Substitutions at a Strand-and-Helix Interface on an IrrE N-terminal-like Domain

The target is an IrrE N-terminal-like domain-containing protein from Corynebacterium, and the sequence used here may be one domain of it. It carries the HELGH motif typical of zinc-dependent metallopeptidases.

Target sequence: MKGFYHHPSRTISLRNNLSERQLRSTLAHELGHAMRGDVPTSGVFAEHIERRADEFAARLLISPIEYRLAESLHDGHIGAIAYELGVTVRLVEVWRDMHDRITA

The site combines a strand with a neighboring helical surface. Target residues Arg10 to Leu14 form an extended segment whose backbone can pair with a strand from a partner. Beside it, Leu23, Leu27, Leu31, Ala34, Met35, Phe56, Leu60 and Leu61 provide a greasy helical surface. Glu20 and Arg24 add charge at its edge, and Arg15, Asn16 and Asn17 form a polar loop.

The binder is a 90-residue minibinder.

Starting design: QSFKLPGAGLRIYLSKDGKYYFIQVKDYVFTLPADFSKETLIEFFKIIAKFFALLGDDDDDDDDDDDDFIKKFIKGFEKFLEKQKKKKKQ

Computed backbone of the complex, before any changes:
């Protein structure tokens, strides 16, 4: 587990040995939980709550202008885009999915 | 032992065993391993600055002072770290 958010105490925790990309992405994800006051949830709602935190992280860390430039520069190669933007591949996937929903 | 940055609502504590920083910013508490590098802590504070700027309230005109917050933090935290290093060497 790279980090967690504990709502009753308003506490965000990060573990050691995170790469800079992992640090940025994990911190932003946990701040997404903090934004909504998330608590542990099971079942199908857990996936939604985790997705919502990922979407917050993607919005916080990835600007549309920076993404467009990185996409063009790297011909859509997701690993290179993630490296360029300084985030995990997971967050680039999340950002793309958010963008596809808007256009679809 | 603690470090405060007045006006920013920031406090930093080192745990009794020296293994963790407890960083209080407004209503939130961050628990970070104390072996995070200075560079890692700078990245950490850049991200929380973005978070609070994104929340945007009556401080939108003062959000240009995010660089001021980071500069004040880095200066004060470097002083806090030097104080800890002096203590260890004595």
């Amino acid at each position: 587990m790279k980090g967690f958010y504990h709502h009753p105490s308003r506490t965000i925790s990060l573990r050691n040995n995170l790469s800079e990309r992992q640090l940025r992405s994990t911190l932003a994800h946990e701040l997404g939980h903090a934004m909504r006051g998330d608590v542990p949830t099971s079942g199908v709602f857990a996936e939604h709550i985790e997705r919502r935190a990922d979407e917050f992280a993607a919005r916080l860390l990835i600007s549309p202008i920076e993404y467009r430039l990185a996409e063009s520069l790297h011909d859509g190669h997701i690993g290179a885009i993630a490296y360029e933007l300084g985030v995990t591949v997971r967050l680039v996937e999340v950002w793309r999915d958010m963008h596809d929903r808007i256009t679809a | 032992q603690s470090f405060k940055l007045p006006g920013a609502g920031l406090r930093i504590y080192l745990s009794k065993d020296g293994k963790y920083y407890f960083i209080q910013v407004k209503d939130y508490v961050f628990t970070l391993p104390a072996d995070f590098s200075k560079e890692t802590l700078i990245e950490f504070f850049k991200i929380i600055a973005k978070f609070f700027a994104l929340l945007g309230d009556d401080d939108d005109d003062d959000d240009d002072d995010d660089d001021d917050f980071i500069k004040k933090f880095i200066k004060g935290f470097e002083k806090f770290l030097e104080k800890q290093k002096k203590k260890k060497k004595q």

In the starting design, binder strand residues 28 to 32 run along the target strand, with the backbones of Val29 and Thr31 hydrogen-bonded to it. A binder helix, from about Thr40 to Leu55, covers the target's helices. All structures and outcomes here are computed, not measured: each effect is a model's estimate of interface quality, and no experiment has tested it. The starting design serves as the first current lead.

The first mutant is Y28F/F30L/L54R. In the binder, Tyr28 lies against target Arg10 and Ile12, Phe30 against Ile12, Leu27 and Leu31, and Leu54 against Phe56 and Leu60. The mutant is predicted to bind worse, so the starting design remains the lead. Phe28 now meets Tyr5, Arg10 and Ala34, but Leu30 keeps only Ile12. Arg54 stays near Leu60, and its side chain hydrogen-bonds to the backbone of Arg59. A likely reason is that leucine fills less of the space at position 30 than the aromatic ring.

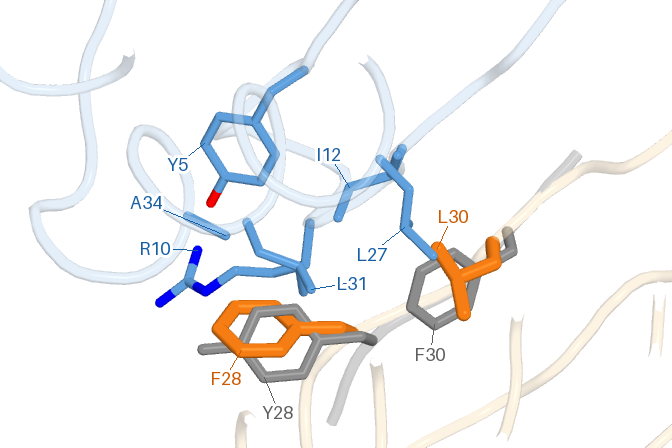
Close-up of Y28F and F30L, with the old side chains in gray, the new ones in orange and target residues Tyr5, Arg10, Ile12, Leu27, Leu31 and Ala34 in blue. Each close-up shows one of several predicted models, with close polar atoms joined by dashes; the discussion ignores those that don't recur across predictions.

The next mutant is D27S/V29T/T31I. Asp27 sits at the margin of the site near Arg10, Val29 pairs through its backbone with Arg10 and Ile12, and Thr31 pairs with Ile12 and Leu14 while resting on Ser13. This mutant is superior by the score and becomes the current lead, carrying all three substitutions forward. Both strand pairings persist, Thr29 and Ile31 each add contact with Thr11, and Ser27 stays marginal. Threonine and isoleucine both suit strands, which may help, but the three effects are not separated.

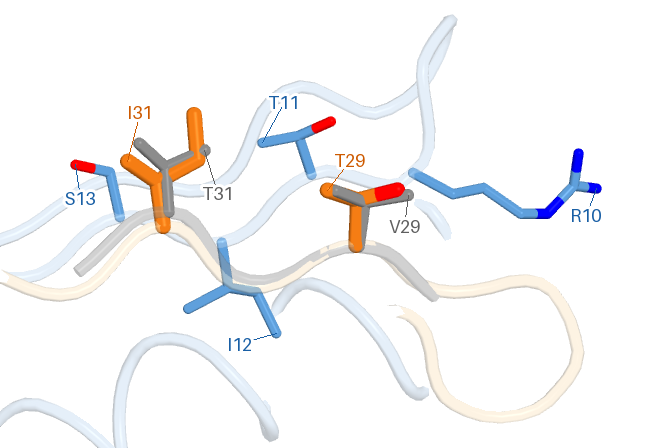
Close-up of T31I and V29T, with target residues Arg10, Thr11, Ile12 and Ser13.

Mutant Y28E/F36L/E43K alters three binder positions. In the current lead, Tyr28 covers Arg10 and Ala34, Phe36 touches Leu14 and Leu23, and Glu43 forms a salt bridge with Arg24. The predicted effect is negative, and the lead is unchanged. Glu28 and Leu36 make only glancing contact, while Lys43 switches its salt bridge to Glu20. Placing a positive charge close to Arg24 probably costs something, although the other two substitutions may contribute.

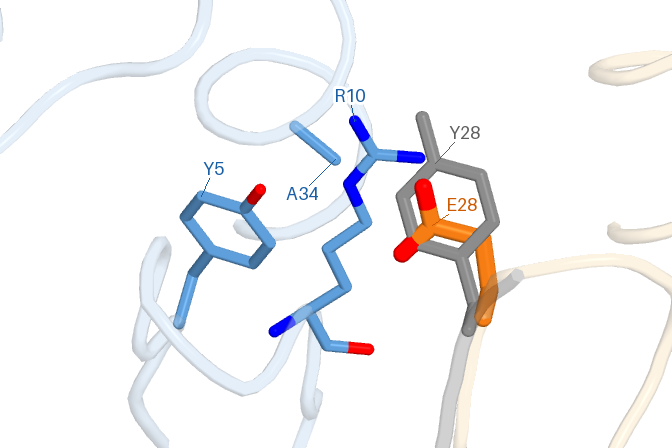
Close-up of Y28E, with target residues Tyr5, Arg10 and Ala34.

Mutant F30N/F36L/I47T changes Phe30, which contacts Ile12, Leu27 and Leu31; Phe36, which contacts Leu14 and Leu23; and Ile47, which contacts Arg24, Leu27 and Leu61. It is much less likely to bind, by the model, and is not carried forward. The binder adopts a different pose, in which none of the three new side chains keeps a lasting contact with the target. Swapping greasy side chains for polar ones at positions 30 and 47 plausibly removes much of what holds the original arrangement.

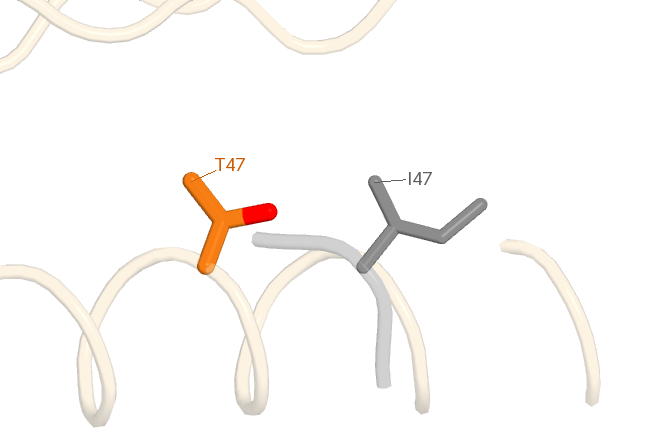
Close-up of I47T, with the old binder laid onto the new pose and no target residue close enough to be drawn.

Mutant T29D/P33F/E43Q starts from Thr29, which pairs with Arg10 and Ile12 and touches Thr11; Pro33, which lies against Leu14, Arg15 and Asn16; and Glu43, salt-bridged to Arg24. It is far inferior by the score, so the lead stays in place. Asp29 retains its pairing and its contact with Thr11, Phe33 loses Leu14, and Gln43 only grazes Glu20 and Arg24. Aspartate is poorly suited to strands, which may matter, but the contacts do not account for so large a drop.

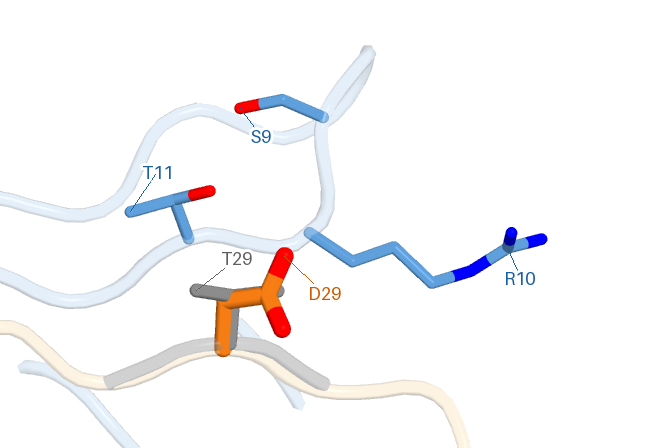
Close-up of T29D, with target residues Ser9, Arg10 and Thr11.

Mutant T29L/F30W/L54M replaces the paired Thr29, which also meets Thr11; Phe30, set against Ile12, Leu27 and Leu31; and Leu54, set against Phe56 and Leu60. The substitutions together are predicted to weaken binding strongly, and none is kept. Leu29 still pairs but leaves Thr11, Trp30 reaches only Ile12, and Met54 holds both of its old contacts. Tryptophan is probably too large for the space that phenylalanine occupies.

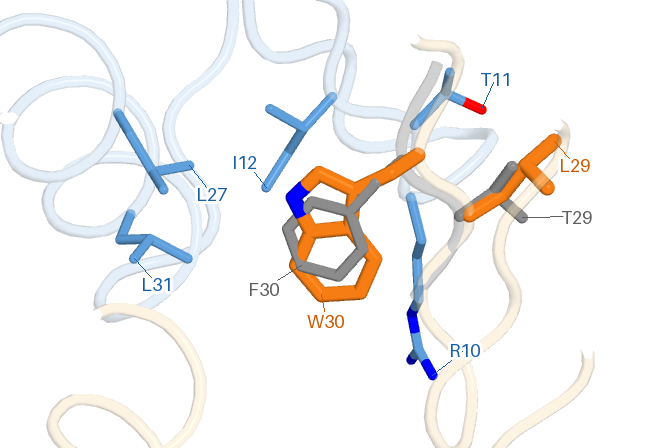
Close-up of T29L and F30W, with target residues Arg10, Thr11, Ile12, Leu27 and Leu31.

Mutant I47L/K50V/L54A lies entirely on the binder helix. Ile47 contacts Arg24, Leu27 and Leu61, Lys50 sits at the fringe of Leu60, and Leu54 covers Phe56 and Leu60. The mutant is predicted to bind worse than the current lead, which stands. Leu47 exchanges Leu61 for Leu60, and Val50 rests on Leu60, but Ala54 no longer reaches the target. The small alanine side chain likely leaves a gap beside Phe56.

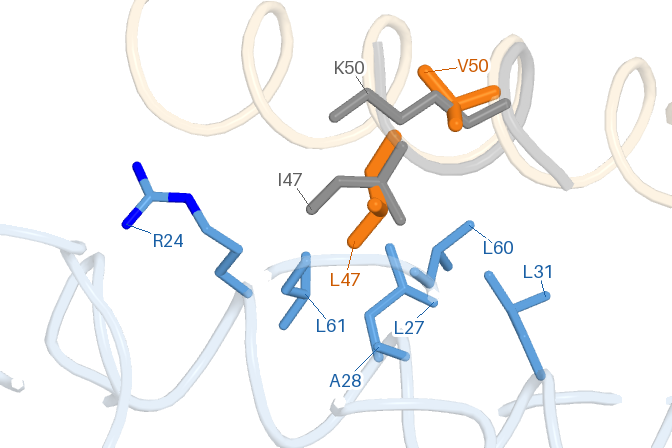
Close-up of I47L and K50V, with target residues Arg24, Leu27, Ala28, Leu31, Leu60 and Leu61.

Mutant Y28M/L32E/F51V involves Tyr28 against Arg10 and Ala34, Leu32 against Leu14, and Phe51 against Leu31, Met35 and Phe56. By the model, it is far less likely to bind, and the lead is retained. The prediction no longer settles on a dependable placement of the binder, so the new contacts cannot be read. One plausible factor is the charge that glutamate brings to a spot where leucine meets leucine.

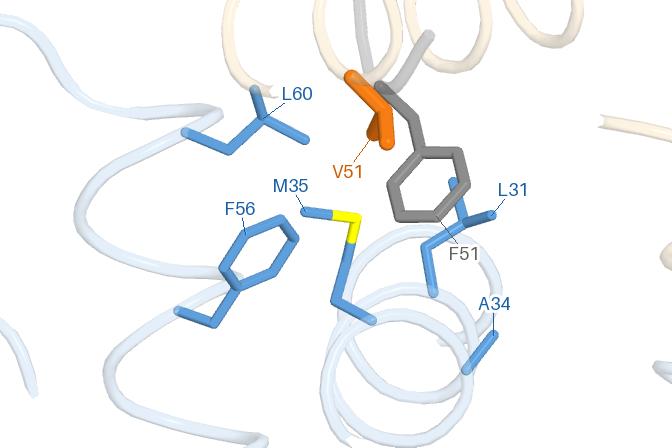
Close-up of F51V, with target residues Leu31, Ala34, Met35, Phe56 and Leu60.

Mutant P33N/F36L/F44N modifies Pro33, which lies against Leu14, Arg15 and Asn16; Phe36, against Leu14 and Leu23; and Phe44, against Leu27. The predicted effect is close to neutral, and the lead does not change. Asn33 hydrogen-bonds to Asn16, Leu36 keeps Leu23, and Asn44 touches Leu23 and Leu27. Thr40 gains a hydrogen bond to Glu20, whereas the Glu43 salt bridge and one backbone bond from Ile31 disappear. New polar contacts may offset those losses.

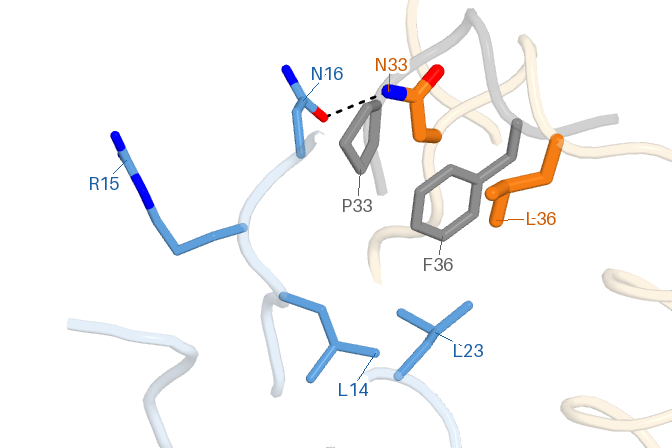
Close-up of P33N and F36L, with target residues Leu14, Arg15, Asn16 and Leu23.

Mutant I31V/D35N/F44A alters Ile31, which pairs with Ile12 and Leu14 and covers Thr11 and Ser13; Asp35, near Asn16; and Phe44, against Leu27. By the score it is about level with the lead, which remains. Val31 preserves the pairing and Ser13 but not Thr11, Asn35 remains peripheral, and Ala44 has only slight contact with Leu23 and Leu27. Valine resembles isoleucine in shape, which probably explains why the strand tolerates it.

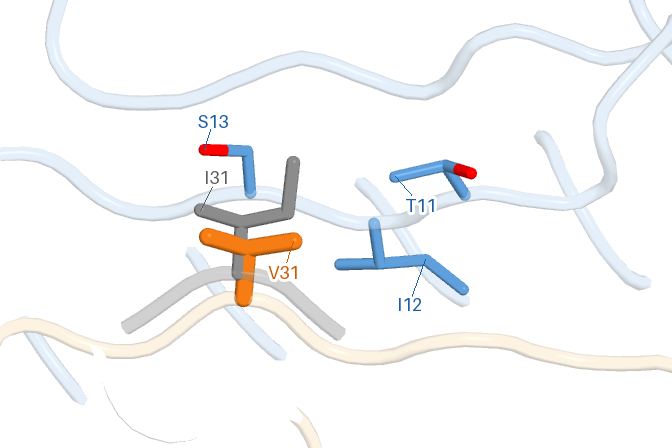
Close-up of I31V, with target residues Thr11, Ile12 and Ser13.

Mutant Y28H/L32A/L55Q replaces Tyr28, in contact with Arg10 and Ala34; Leu32, in contact with Leu14; and Leu55, in contact with Met35. It is predicted to weaken binding and is set aside. His28 retains only Arg10, Ala32 falls short of the target, and Gln55 brushes Met35. Shorter or more polar side chains likely give up greasy contact here, though which loss matters most is unknown.

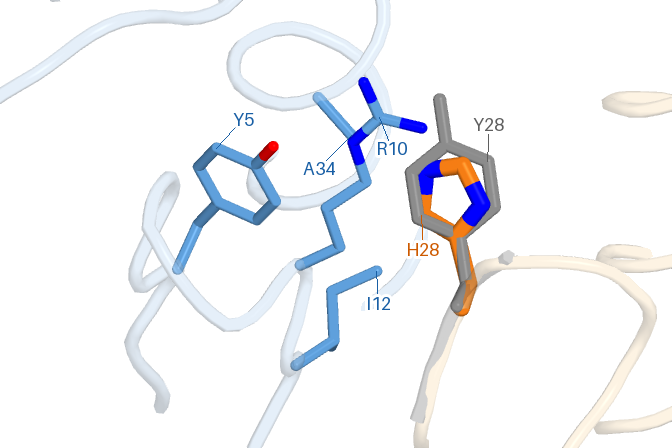
Close-up of Y28H, with target residues Tyr5, Arg10, Ile12 and Ala34.

Mutant T29Y/I31Y/P33W acts on the two paired strand residues, Thr29 and Ile31, which also touch Thr11, and on Pro33, which meets Leu14, Arg15 and Asn16. It is inferior by the score, leaving the lead as it is. Both backbone pairings survive. Tyr29 adds Arg10, but Tyr31 loses Thr11, Trp33 loses Leu14, and neighboring Tyr28 comes away from Arg10. Three bulky aromatic side chains in so short a stretch may crowd one another.

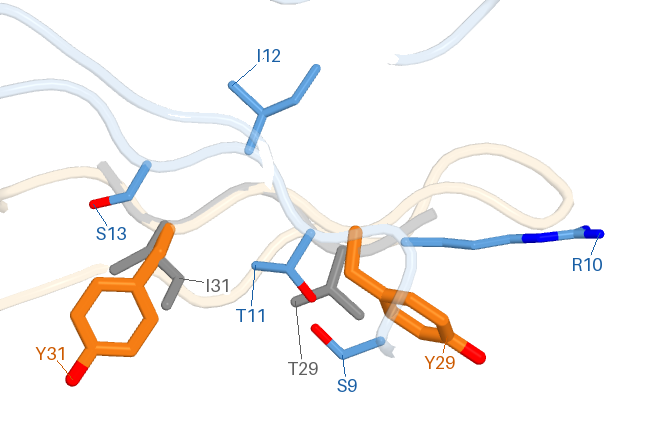
Close-up of I31Y and T29Y, with target residues Ser9, Arg10, Thr11, Ile12 and Ser13.

Mutant S27D/F30M/I31W changes Ser27, at the edge near Arg10; Phe30, against Ile12, Leu27 and Leu31; and Ile31, paired with Ile12 and Leu14 and resting on Thr11 and Ser13. The model expects it to bind worse, and the lead holds. Asp27 stays peripheral, Met30 keeps only Ile12, and Trp31 remains paired but leaves Thr11. The narrower methionine probably fills the space beside Leu27 and Leu31 less well than an aromatic ring.

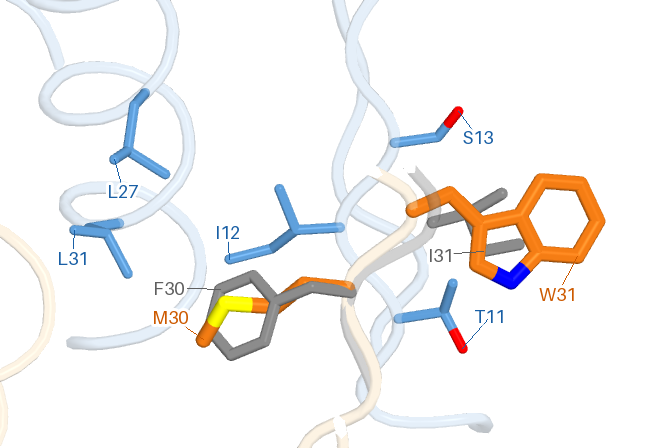
Close-up of I31W and F30M, with target residues Thr11, Ile12, Ser13, Leu27 and Leu31.

Mutant F30Y/F36I/L54I affects Phe30, which meets Ile12, Leu27 and Leu31; Phe36, which meets Leu14 and Leu23; and Leu54, which meets Phe56 and Leu60. The predicted change is negligible, so nothing is carried forward. Tyr30 keeps all three contacts, Ile36 has no stable one, and Ile54 adds Met35 to its existing pair. Tyrosine retains the aromatic ring, which likely makes it an acceptable stand-in at position 30.

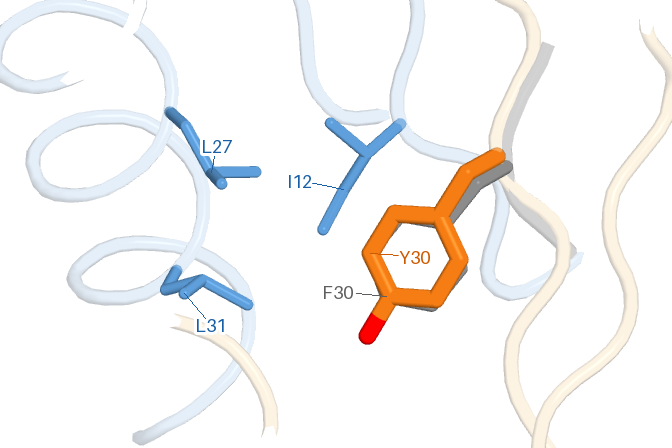
Close-up of F30Y, with target residues Ile12, Leu27 and Leu31.

Mutant F30Y/I31Y/I48T again replaces Phe30, with its contacts to Ile12, Leu27 and Leu31, together with the paired Ile31, against Thr11 and Ser13, and Ile48, at the fringe of Leu27 and Leu31. It is less likely to bind, by the model, and the lead persists. Tyr30 keeps its contacts, Tyr31 stays paired but loses Thr11, and Thr48 is near Leu27 alone. Because F30Y also appears in a near-neutral mutant, suspicion falls on the other two substitutions, which remain unseparated.

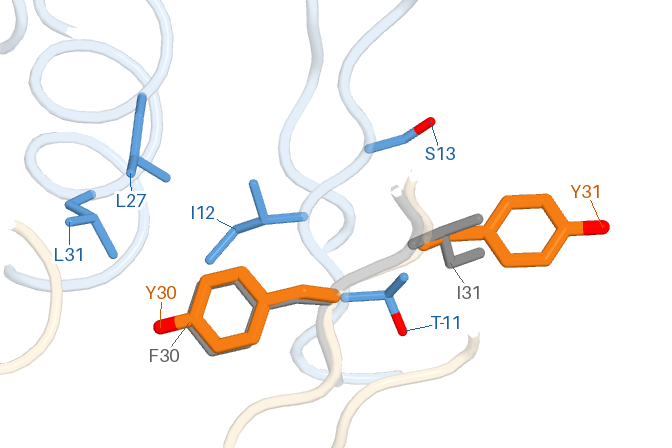
Close-up of I31Y and F30Y, with target residues Thr11, Ile12, Ser13, Leu27 and Leu31.

Mutant D35E/F36S/E43D alters Asp35, beside Asn16; Phe36, against Leu14 and Leu23; and Glu43, salt-bridged to Arg24. It is predicted to bind about as well as the lead, which is kept. Glu35 rests on Asn16 and its side chain hydrogen-bonds to the backbone of Asn17. Ser36 is only marginally near Leu23, while Asp43 maintains the salt bridge. Aspartate carries the same negative charge as glutamate, a likely reason that this swap is tolerated.

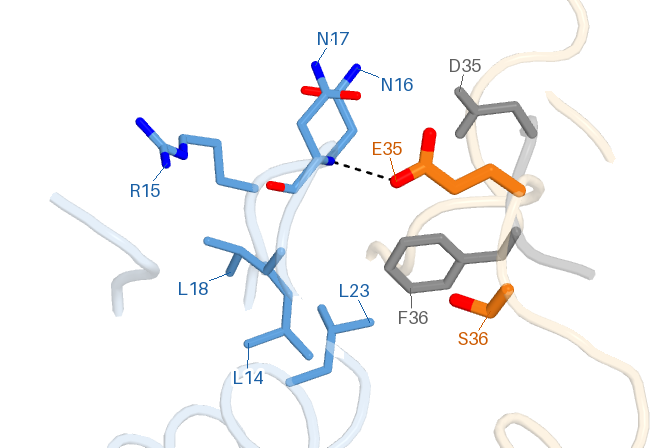
Close-up of F36S and D35E, with target residues Leu14, Arg15, Asn16, Asn17, Leu18 and Leu23.

Mutant D35N/E43I/F51Y changes Asp35, near Asn16; Glu43, salt-bridged to Arg24; and Phe51, against Leu31, Met35 and Phe56. The score shows no clear difference, and the lead is unaltered. Asn35 hydrogen-bonds to Asn16, Ile43 covers Glu20, Leu23 and Arg24, and Tyr51 holds all of the contacts of Phe51. The packing gained by isoleucine may compensate for the missing salt bridge.

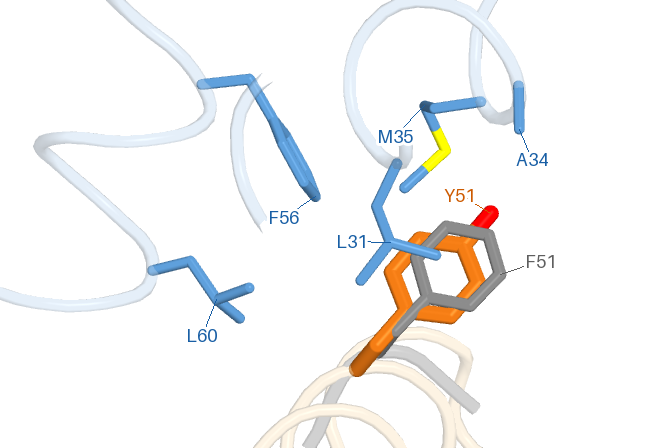
Close-up of F51Y, with target residues Leu31, Ala34, Met35, Phe56 and Leu60.

Mutant F30M/F51E/L54T replaces Phe30, against Ile12, Leu27 and Leu31; Phe51, against Leu31, Met35 and Phe56; and Leu54, against Phe56 and Leu60. The predicted effect is strongly negative, and the lead is unchanged. Met30 keeps just Ile12, Glu51 reaches only Leu60, and Thr54 loses the target. A charged side chain is a poor match for the greasy surface around position 51, which probably contributes.

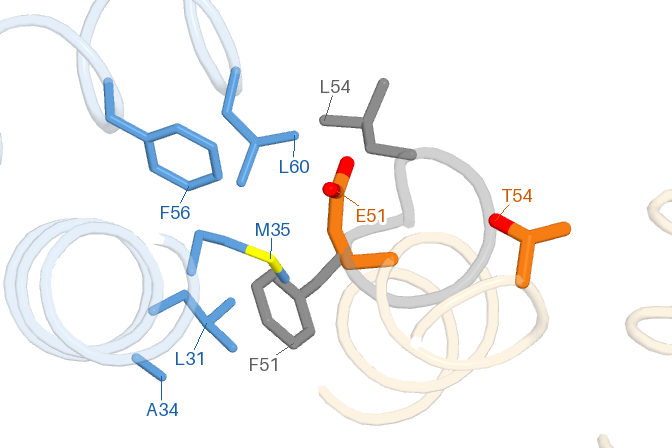
Close-up of F51E and L54T, with target residues Leu31, Ala34, Met35, Phe56 and Leu60.

Mutant F36A/T40I/F44L modifies Phe36, against Leu14 and Leu23; Thr40, against Leu23; and Phe44, against Leu27. It is predicted to strengthen binding and replaces the current lead, with all three substitutions retained. Ala36 is only slightly in contact with Leu23, Ile40 moves to Glu20, and Leu44 covers Leu23, Arg24 and Leu27. Elsewhere, the Asp35 side chain gains a hydrogen bond to the backbone of Asn17, while Phe51 loses Phe56. The broader greasy contact of Leu44 may help, but no mutant isolates it.

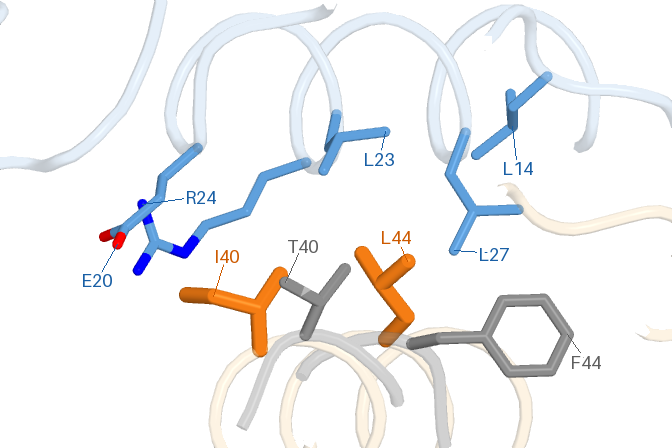
Close-up of F44L and T40I, with target residues Leu14, Glu20, Leu23, Arg24 and Leu27.

This mutant is the best design overall. It combines D27S/V29T/T31I with F36A/T40I/F44L and is predicted to bind far better than the starting design, with a confidently modelled interface.

Final design: QSFKLPGAGLRIYLSKDGKYYFIQVKSYTFILPADASKEILIELFKIIAKFFALLGDDDDDDDDDDDDFIKKFIKGFEKFLEKQKKKKKQ

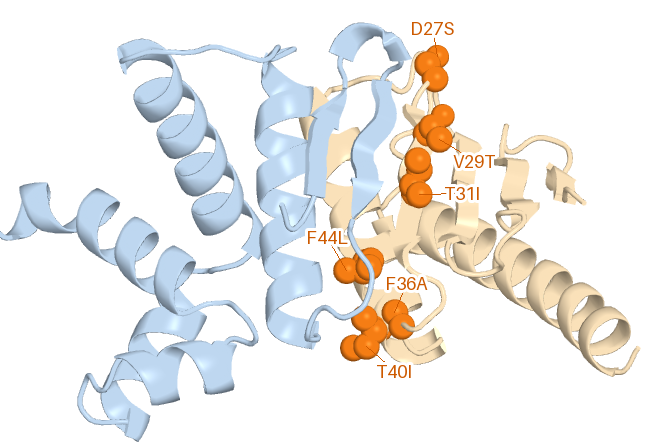
The whole final complex, with the target in pale blue, the binder in pale orange and the side chains that differ from the start as orange spheres.

Taken together, the predictions favor a binder that pairs a strand with target residues Arg10 to Leu14 and lays a greasy helix face over the neighboring helices. Most lessons keep some doubt, because substitutions are always made in threes. On the strand, positions 29 and 31 supply the backbone pairing. Threonine at 29 and isoleucine at 31 belong to the best design, and valine at 31 is tolerated, whereas aspartate, leucine or tyrosine at 29 and tyrosine or tryptophan at 31 occur only in weaker mutants. Position 30 favors phenylalanine or tyrosine facing Ile12, Leu27 and Leu31; leucine, methionine, tryptophan and asparagine all accompany losses. Tyrosine at 28 and leucine at 32 are the safest choices among those tried.

On the helix, the predictions favor isoleucine at 47, phenylalanine or tyrosine at 51, leucine or isoleucine at 54, and leucine at 55. Charged, polar or undersized replacements at these positions appear in mutants predicted to be worse, often much worse. Position 43, facing Arg24, accepts glutamate, aspartate or even isoleucine, while lysine is best avoided. Position 44 is more forgiving, with leucine present in the best design. Near the loop, position 36 needs no large aromatic side chain, and position 35 accepts aspartate, asparagine or glutamate near Asn16 and Asn17. The main things to avoid are charge against the greasy helices, side chains too small to reach them, and oversized aromatics along the paired strand.